The target was the bacterial toxin CcdB: MEQYCAYENTGSGKKVFPYLINLQHPVANVLKHILVAPVIEQNQLPDTQPPTKICPVITIAGQTYIVMTHMMAGLPQKELGKRVADLTADRAALRDAIAFLINGY

The starting design was a 63-residue minibinder: SLVENLTKFAKIQVKPNRKKGKTKEETYSIVSDVMISLLIQEGGSIEQLEELLKAIKKLVEEN

Modelled complex:
């Protein structure tokens, strides 16, 4: 599982959150649970957008998604499906969202 | 501090896992893995990790 790549969500929430982003540093890949954040389509949030610093905007296969960083969770690796996107170009925004959530700036 | 901030984040993760029916042992495993991963990403020390895991164990035992 590659850090800053998006994977299919194989769990019960996949209708609303179709993809999971692997946020886990490779050093931690020995752990039983992988740190992920879910994404939701931007058009499913029509009236209120979460702060983009905490919840960055990304594109997967031409569709715009919001990374719900505050919904970070640990999942067994087997709950991640196929890799669907390489989001390393968004690494700085994803890392900054995590840091802001933890530290407040 | 980094340990204080991660302990606060761990606190908000414990109760939802317990409500989903996870045992205390499962909850500790999940929450500790998340916090270890975040500590590594933020450049934490082994001493901070030890302090953090003690705090998580206490949080899980209390909930």
């Amino acid at each position: 599982m590659e850090q800053y790549c998006a994977y299919e969500n194989t769990g019960s929430g996949k209708k609303v959150f179709p993809y999971l982003i692997n946020l886990q540093h490779p050093v931690a890949n020995v752990l039983k649970h992988i740190l992920v954040a879910p994404v939701i389509e931007q058009n499913q949030l029509p009236d209120t957008q979460p702060p983009t610093k905490i919840c960055p905007v990304i594109t997967i296969a031409g569709q715009t998604y919001i990374v719900m960083t505050h919904m970070m969770a640990g999942l067994p690796q087997k709950e991640l499906g196929k890799r669907v996107a390489d989001l390393t170009a968004d690494r700085a925004a994803l890392r900054d969202a995590i840091a802001f959530l933890i530290n407040g700036y | 501090s980094l340990v204080e901030n991660l302990t606060k984040f761990a606190k908000i993760q414990v109760k939802p896992n317990r409500k989903k029916g996870k045992t205390k042992e499962e909850t500790y495993s999940i929450v500790s893995d998340v916090m270890i991963s975040l500590l590594i990403q933020e450049g934490g020390s082994i001493e901070q990790l030890e302090e953090l895991l003690k705090a998580i164990k206490k949080l899980v035992e209390e909930n």

The site on CcdB combined a hydrophobic patch (Leu35, Met72, Leu101, Ile102) with a loop running from Leu31 to His33. Helices 1 and 2 of the binder covered the patch, and helix 2 also lay against the loop. Every structure and every change in binding described here came from prediction, with nothing measured. Each mutant was compared with the current lead, initially the starting design.

## Mutant 1: Leu38→Pro

Leu38, in binder helix 2, rested against the target's Leu35, Met72 and Ile102. With proline there, predicted binding was far weaker, and no reliable complex emerged. Proline lacks a backbone NH, so it probably distorted the helix as well as removing hydrophobic contact.

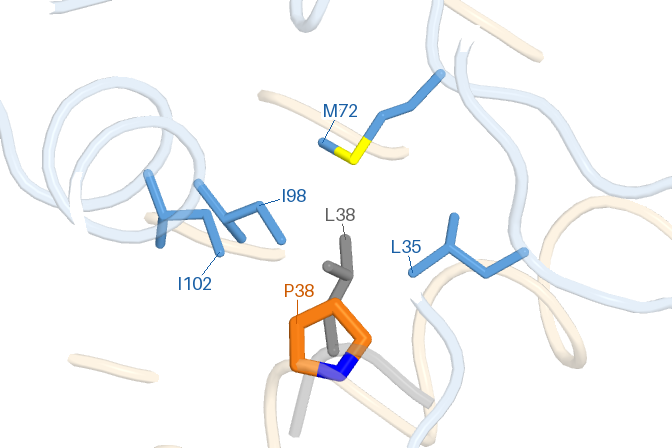
Leu38→Pro overlaid on the lead's pose near Leu35, Met72 and Ile102, with the old side chain gray, the new one orange and these target residues blue. Only one of the repeated predictions is pictured each time, with dashes for its possible hydrogen bonds; the discussion ignores those that don't recur across predictions.

## Mutant 2: Asp33→Tyr

In helix 2, Asp33 touched the target's Leu31 and His33, hydrogen-bonding to the backbone of Lys32 and His33 and to the His33 side chain. The calculation strongly disfavored tyrosine and could not place the binder with confidence. A bulky ring presumably could not reproduce the carboxylate's bonds to the loop.

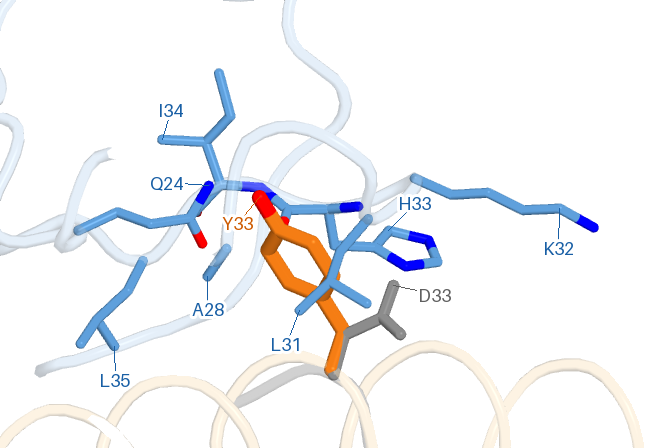
Asp33→Tyr overlaid on the lead's pose beside target Leu31, Lys32 and His33.

## Mutant 3: Leu38→Met

Methionine replaced the binder leucine that met target Leu35, Met72 and Ile102. Predicted binding weakened sharply, leaving the pose uncertain. Since methionine is also hydrophobic, the patch seemed to need leucine's branched shape.

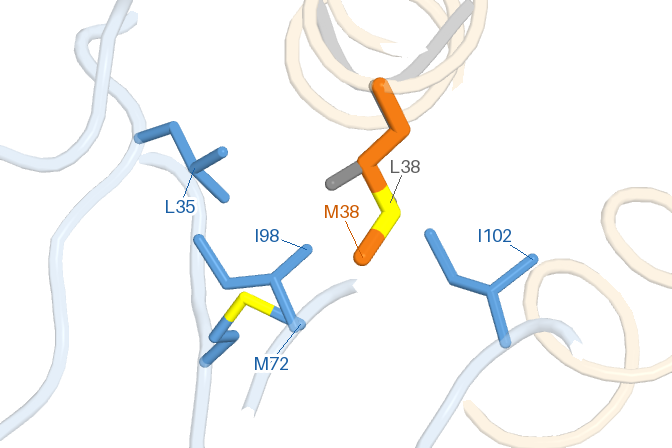
Leu38→Met superimposed on the lead's pose among target Leu35, Met72, Ile98 and Ile102.

## Mutant 4: Phe9→Gly

The ring of Phe9, in helix 1, lay on the target's Met72 and Leu101. Glycine was heavily disfavored by the calculation, and no dependable pose was found. The swap likely left a hydrophobic gap and made the helix more flexible.

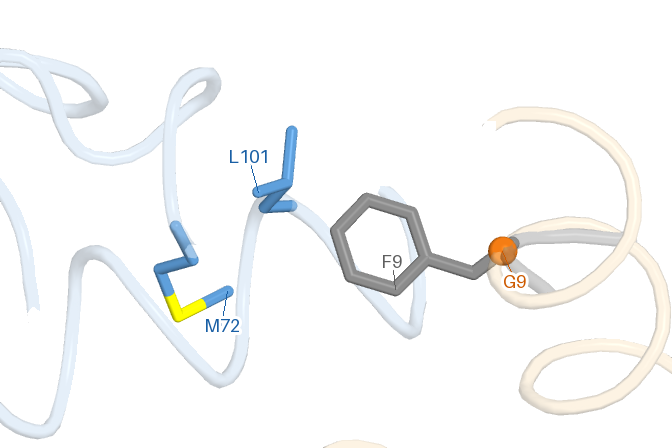
Phe9→Gly overlaid on the lead's pose by target Met72 and Leu101.

## Mutant 5: Val34→Asn

Val34 of helix 2 only grazed the target's Leu35, Ala73 and Gly74. Asparagine gave weaker predicted binding. It packed against Leu35 and hydrogen-bonded to the Gly74 backbone, while binder Ser37 lost its contact with Leu35. The new bond may not have repaid the cost of taking an amide out of water.

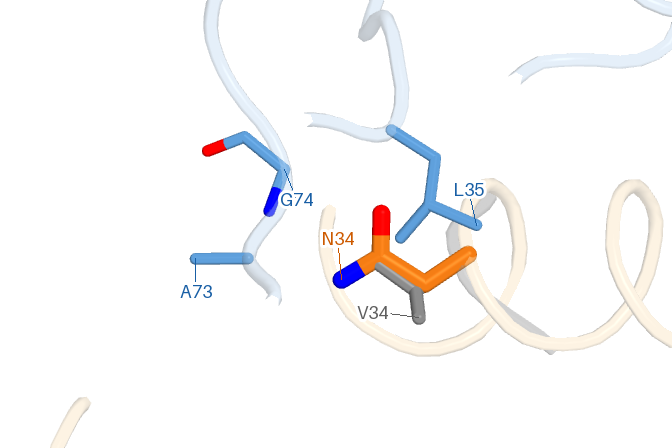
Val34→Asn with target Leu35, Ala73 and Gly74.

## Mutant 6: Ser29→Thr + Leu38→Ala + Glu42→Asp

All three swaps fell in helix 2. Ser29 had brushed target Lys32 and His33, Leu38 had covered the hydrophobic patch, and Glu42 had touched target Ile102 while hydrogen-bonding to Asn103. Together they made predicted binding much weaker, with no trustworthy pose. Shortening residues 38 and 42 could have removed useful contacts, but no swap could be blamed individually.

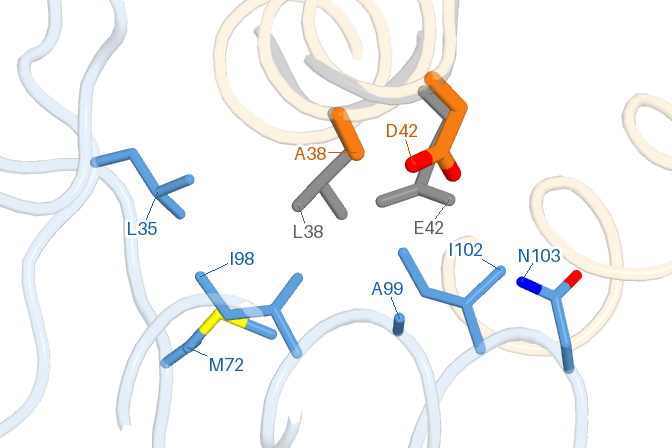
Leu38→Ala + Glu42→Asp overlaid on the lead's pose near target Leu35, Met72, Ile102 and Asn103.

## Mutant 7: Ile56→Val

Ile56 sat in binder helix 3, without any consistent target contact. Predicted binding was stronger with valine, and this mutant became the current lead. Val56 also stayed off the interface, and binder Leu38 and Glu42 no longer packed against target Ile102. The contacts did not explain the gain.

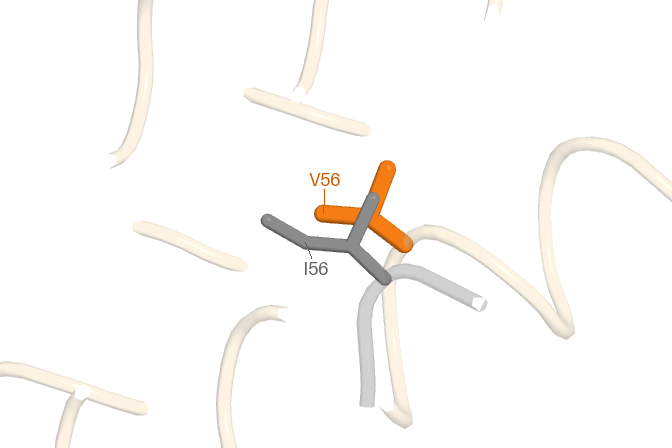
Ile56→Val, with no target residue near enough to draw.

## Mutant 8: Asp33→Ser

Serine replaced the binder aspartate bonded to target Lys32 and His33. The result was far weaker predicted binding. Ser33 still touched target Leu31 but made none of the hydrogen bonds, probably the decisive loss. Binder Leu38 and Glu42 regained contact with target Ile102, which did not compensate.

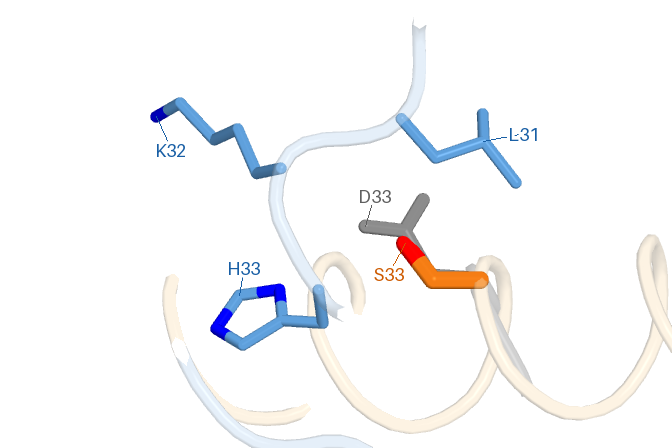
Asp33→Ser facing target Leu31, Lys32 and His33.

## Mutant 9: Glu42→Gln

In the current lead, Glu42 leaned on target Ala99 and hydrogen-bonded to Asn103. Glutamine was strongly disfavored by the calculation. The binder shifted, and Gln42 kept no lasting target contact. Because the side chains are similar in size, the negative charge appeared to matter.

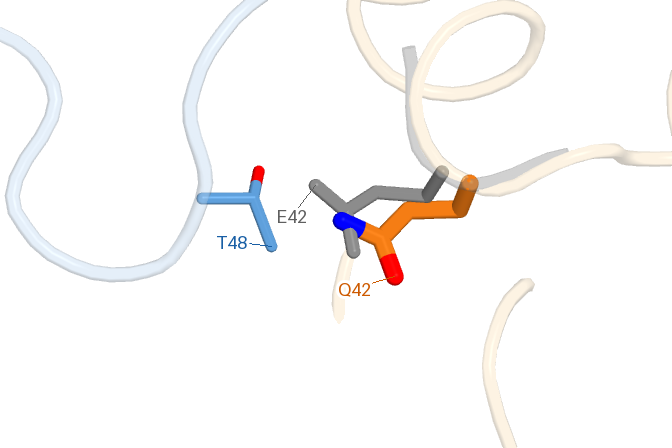
Glu42→Gln near target Thr48, with the old binder overlaid on the new pose.

## Mutant 10: Asn5→His + Asp33→Glu + Leu38→Phe

Asn5, in helix 1, touched target Ile102 and hydrogen-bonded to its backbone. Binder Asp33 held the loop, and Leu38 met target Leu35 and Met72. Predicted binding fell steeply with the three swaps, and the binder's placement was unresolved. Every side chain grew, so crowding was plausible, though their effects could not be separated.

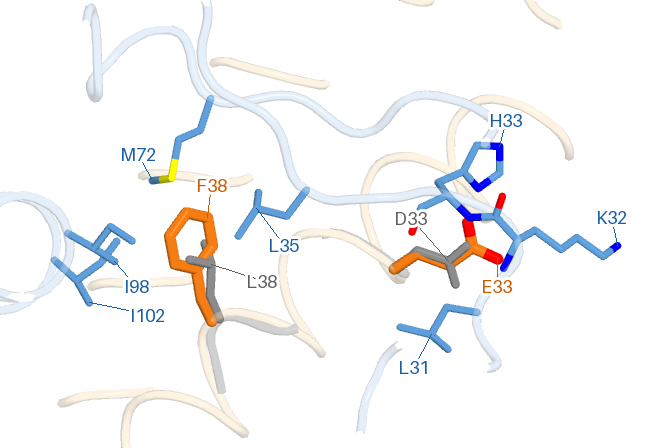
Asp33→Glu + Leu38→Phe overlaid on the lead's pose near target Lys32, His33, Leu35 and Met72.

## Mutant 11: Asp33→Trp

Tryptophan took the place of binder Asp33 against target Leu31, Lys32 and His33. This mutant was predicted to bind far more weakly and yielded no convincing complex. Alongside tyrosine and serine, it suggested that the loop needed aspartate's particular hydrogen-bonding geometry.

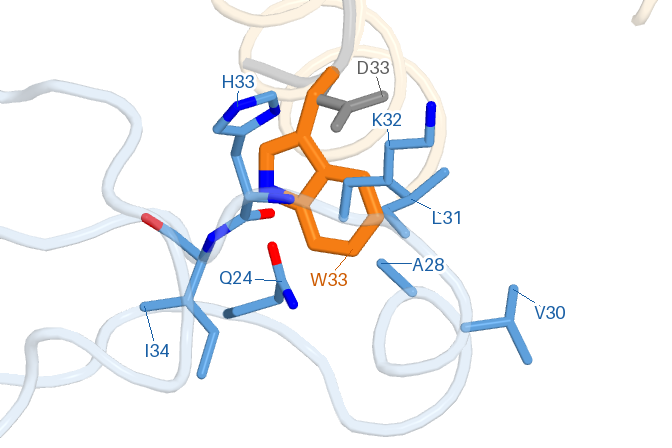
Asp33→Trp superimposed on the lead's pose by target Leu31, Lys32 and His33.

## Mutant 12: Asn5→Asp + Ser37→Asn + Gln41→Asn

Binder Asn5 bonded to the backbone of target Ile102. In helix 2, Ser37 touched target Leu35, and Gln41 hydrogen-bonded to the backbone of target Leu23. The calculation disfavored the combination by a wide margin, giving no reliable pose. Losing a hydrogen-bond donor at position 5 or reach at 41 might have contributed, but neither swap was tested alone.

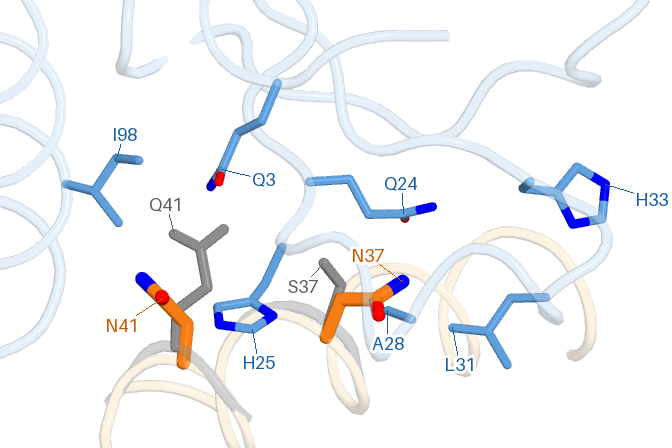
Ser37→Asn + Gln41→Asn overlaid on the lead's pose near target Gln3, Gln24 and His25.

## Mutant 13: Ser29→Ala

Binder Ser29 made only glancing contact with target Lys32 and His33. Removing its hydroxyl left predicted binding much weaker and the pose in doubt. Such light contacts did not account for so large an effect.

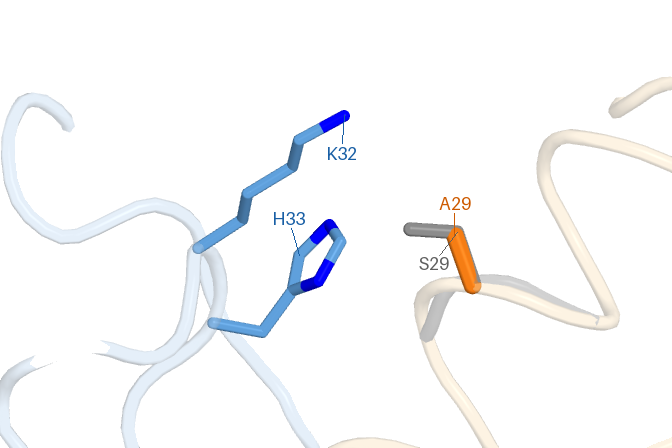
Ser29→Ala overlaid on the lead's pose beside target Lys32 and His33.

## Mutant 14: Gln41→Thr

Binder Gln41 reached the backbone of target Leu23 with a hydrogen bond. Threonine greatly weakened predicted binding, and the complex could not be modelled confidently. Its short, beta-branched side chain probably fell short of the target and suited the helix less well.

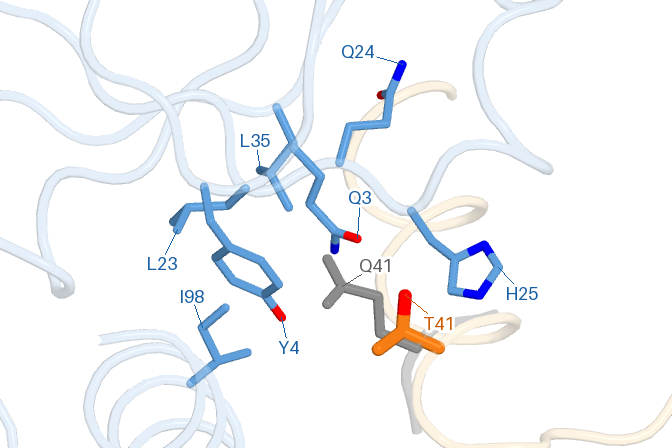
Gln41→Thr overlaid on the lead's pose near target Gln3, Leu23, His25 and Ile98.

## Mutant 15: Gln41→Leu

Leucine replaced the same binder glutamine, the partner of target Leu23. The calculation favored this swap, which joined Val56 in the current lead. Leu41 lightly touched target Gln3, Leu23, His25, Leu35, Arg95 and Ile98, while binder Val34 and Glu42 lost their packing against target Leu35 and Ala99, respectively. The hydrogen bond thus seemed dispensable, perhaps because a helix-friendly, nonpolar side chain longer than threonine suited these partly hydrophobic surroundings.

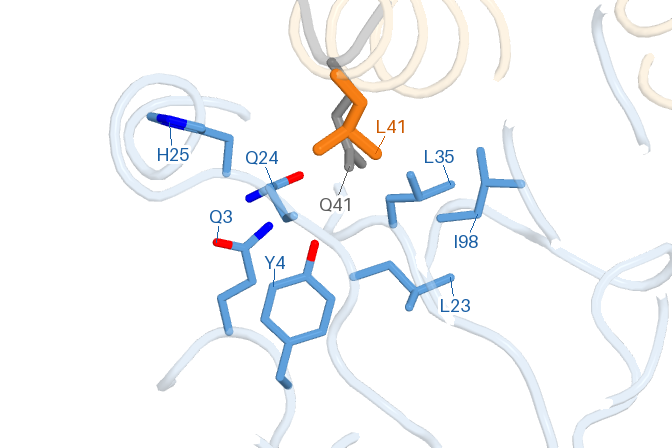
Gln41→Leu among target Gln3, Leu23, His25, Leu35 and Ile98.

## Mutant 16: Lys8→Arg + Pro16→Met + Ser37→Asn

Lys8 and Pro16, in helix 1, had no persistent target contact, while binder Ser37 hydrogen-bonded to target Gln24 and touched Leu35. Predicted binding grew stronger, and all three swaps entered the current lead. Arg8 grazed target Ile102, and Met16 brushed target Met72 and Ala73. Asn37 kept serine's contacts and added packing against Gln24, and binder Val34 returned to target Leu35. Closer packing or the removal of a helical proline could have helped, but the credit could not be divided.

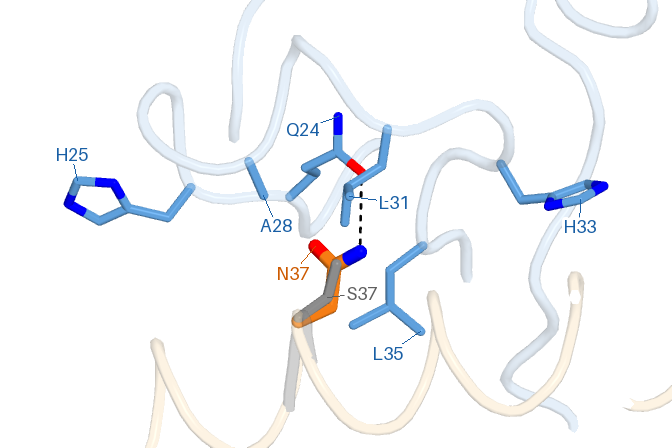
Ser37→Asn with target Gln24, His25 and Leu35.

## Mutant 17: Asn5→Gly

Binder Asn5 still lay against target Ile102 and bonded to its backbone. Predicted binding was essentially unchanged with glycine, so the current lead was retained. Gly5 scarcely reached Ile102, but binder Arg8 now hydrogen-bonded to that backbone, possibly making up for the loss.

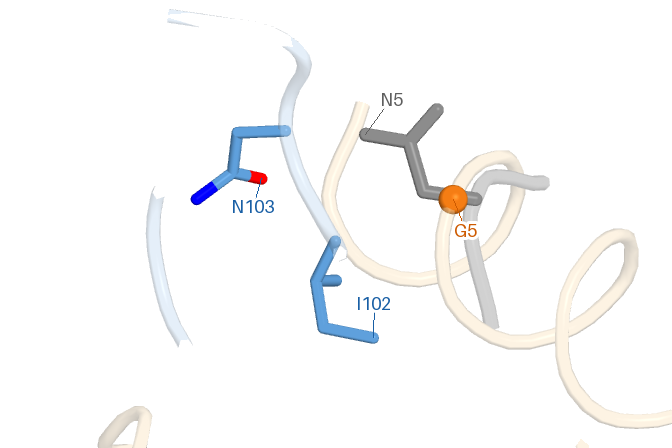
Asn5→Gly beside target Ile102 and Asn103.

## The final design and its interface

The best design was mutant 16, carrying Lys8→Arg + Pro16→Met + Ser37→Asn + Gln41→Leu + Ile56→Val. Its predicted binding was far stronger than the starting design's, and its interface was modelled with confidence.

Its sequence was: SLVENLTRFAKIQVKMNRKKGKTKEETYSIVSDVMINLLILEGGSIEQLEELLKAVKKLVEEN

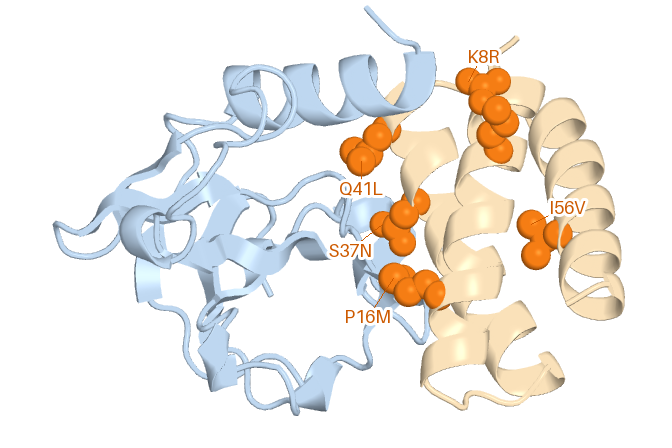
The final complex, with the target pale blue, the binder pale orange and side chains that differ from the start as orange spheres.

The predictions favored a binder that paired hydrogen bonds to CcdB's loop with well-fitted cover of its hydrophobic patch. That meant a short carboxylate at binder position 33 for target Lys32 and His33, leucine at 38 for target Leu35 and Met72, and a large nonpolar residue such as phenylalanine at 9 for target Met72, Leu101 and Ile102.

They also favored glutamate at 42, which in the final model formed a salt bridge with target Arg95 and a hydrogen bond to Asn103. Leucine was preferred at 41, where it ended up packed against Arg95 and bonded to it through its own backbone. Asparagine at 37 fitted against target Gln24, although it was favored only together with Arg8 and Met16. Position 5 tolerated glycine with Arg8 present.

The calculations argued against tyrosine, tryptophan or serine at 33, proline or even methionine at 38, glycine at 9, asparagine at 34, threonine at 41 and a neutral amide at 42. They also preferred serine to alanine at 29 and valine to isoleucine at 56, so positions with little or no target contact mattered to predicted binding too.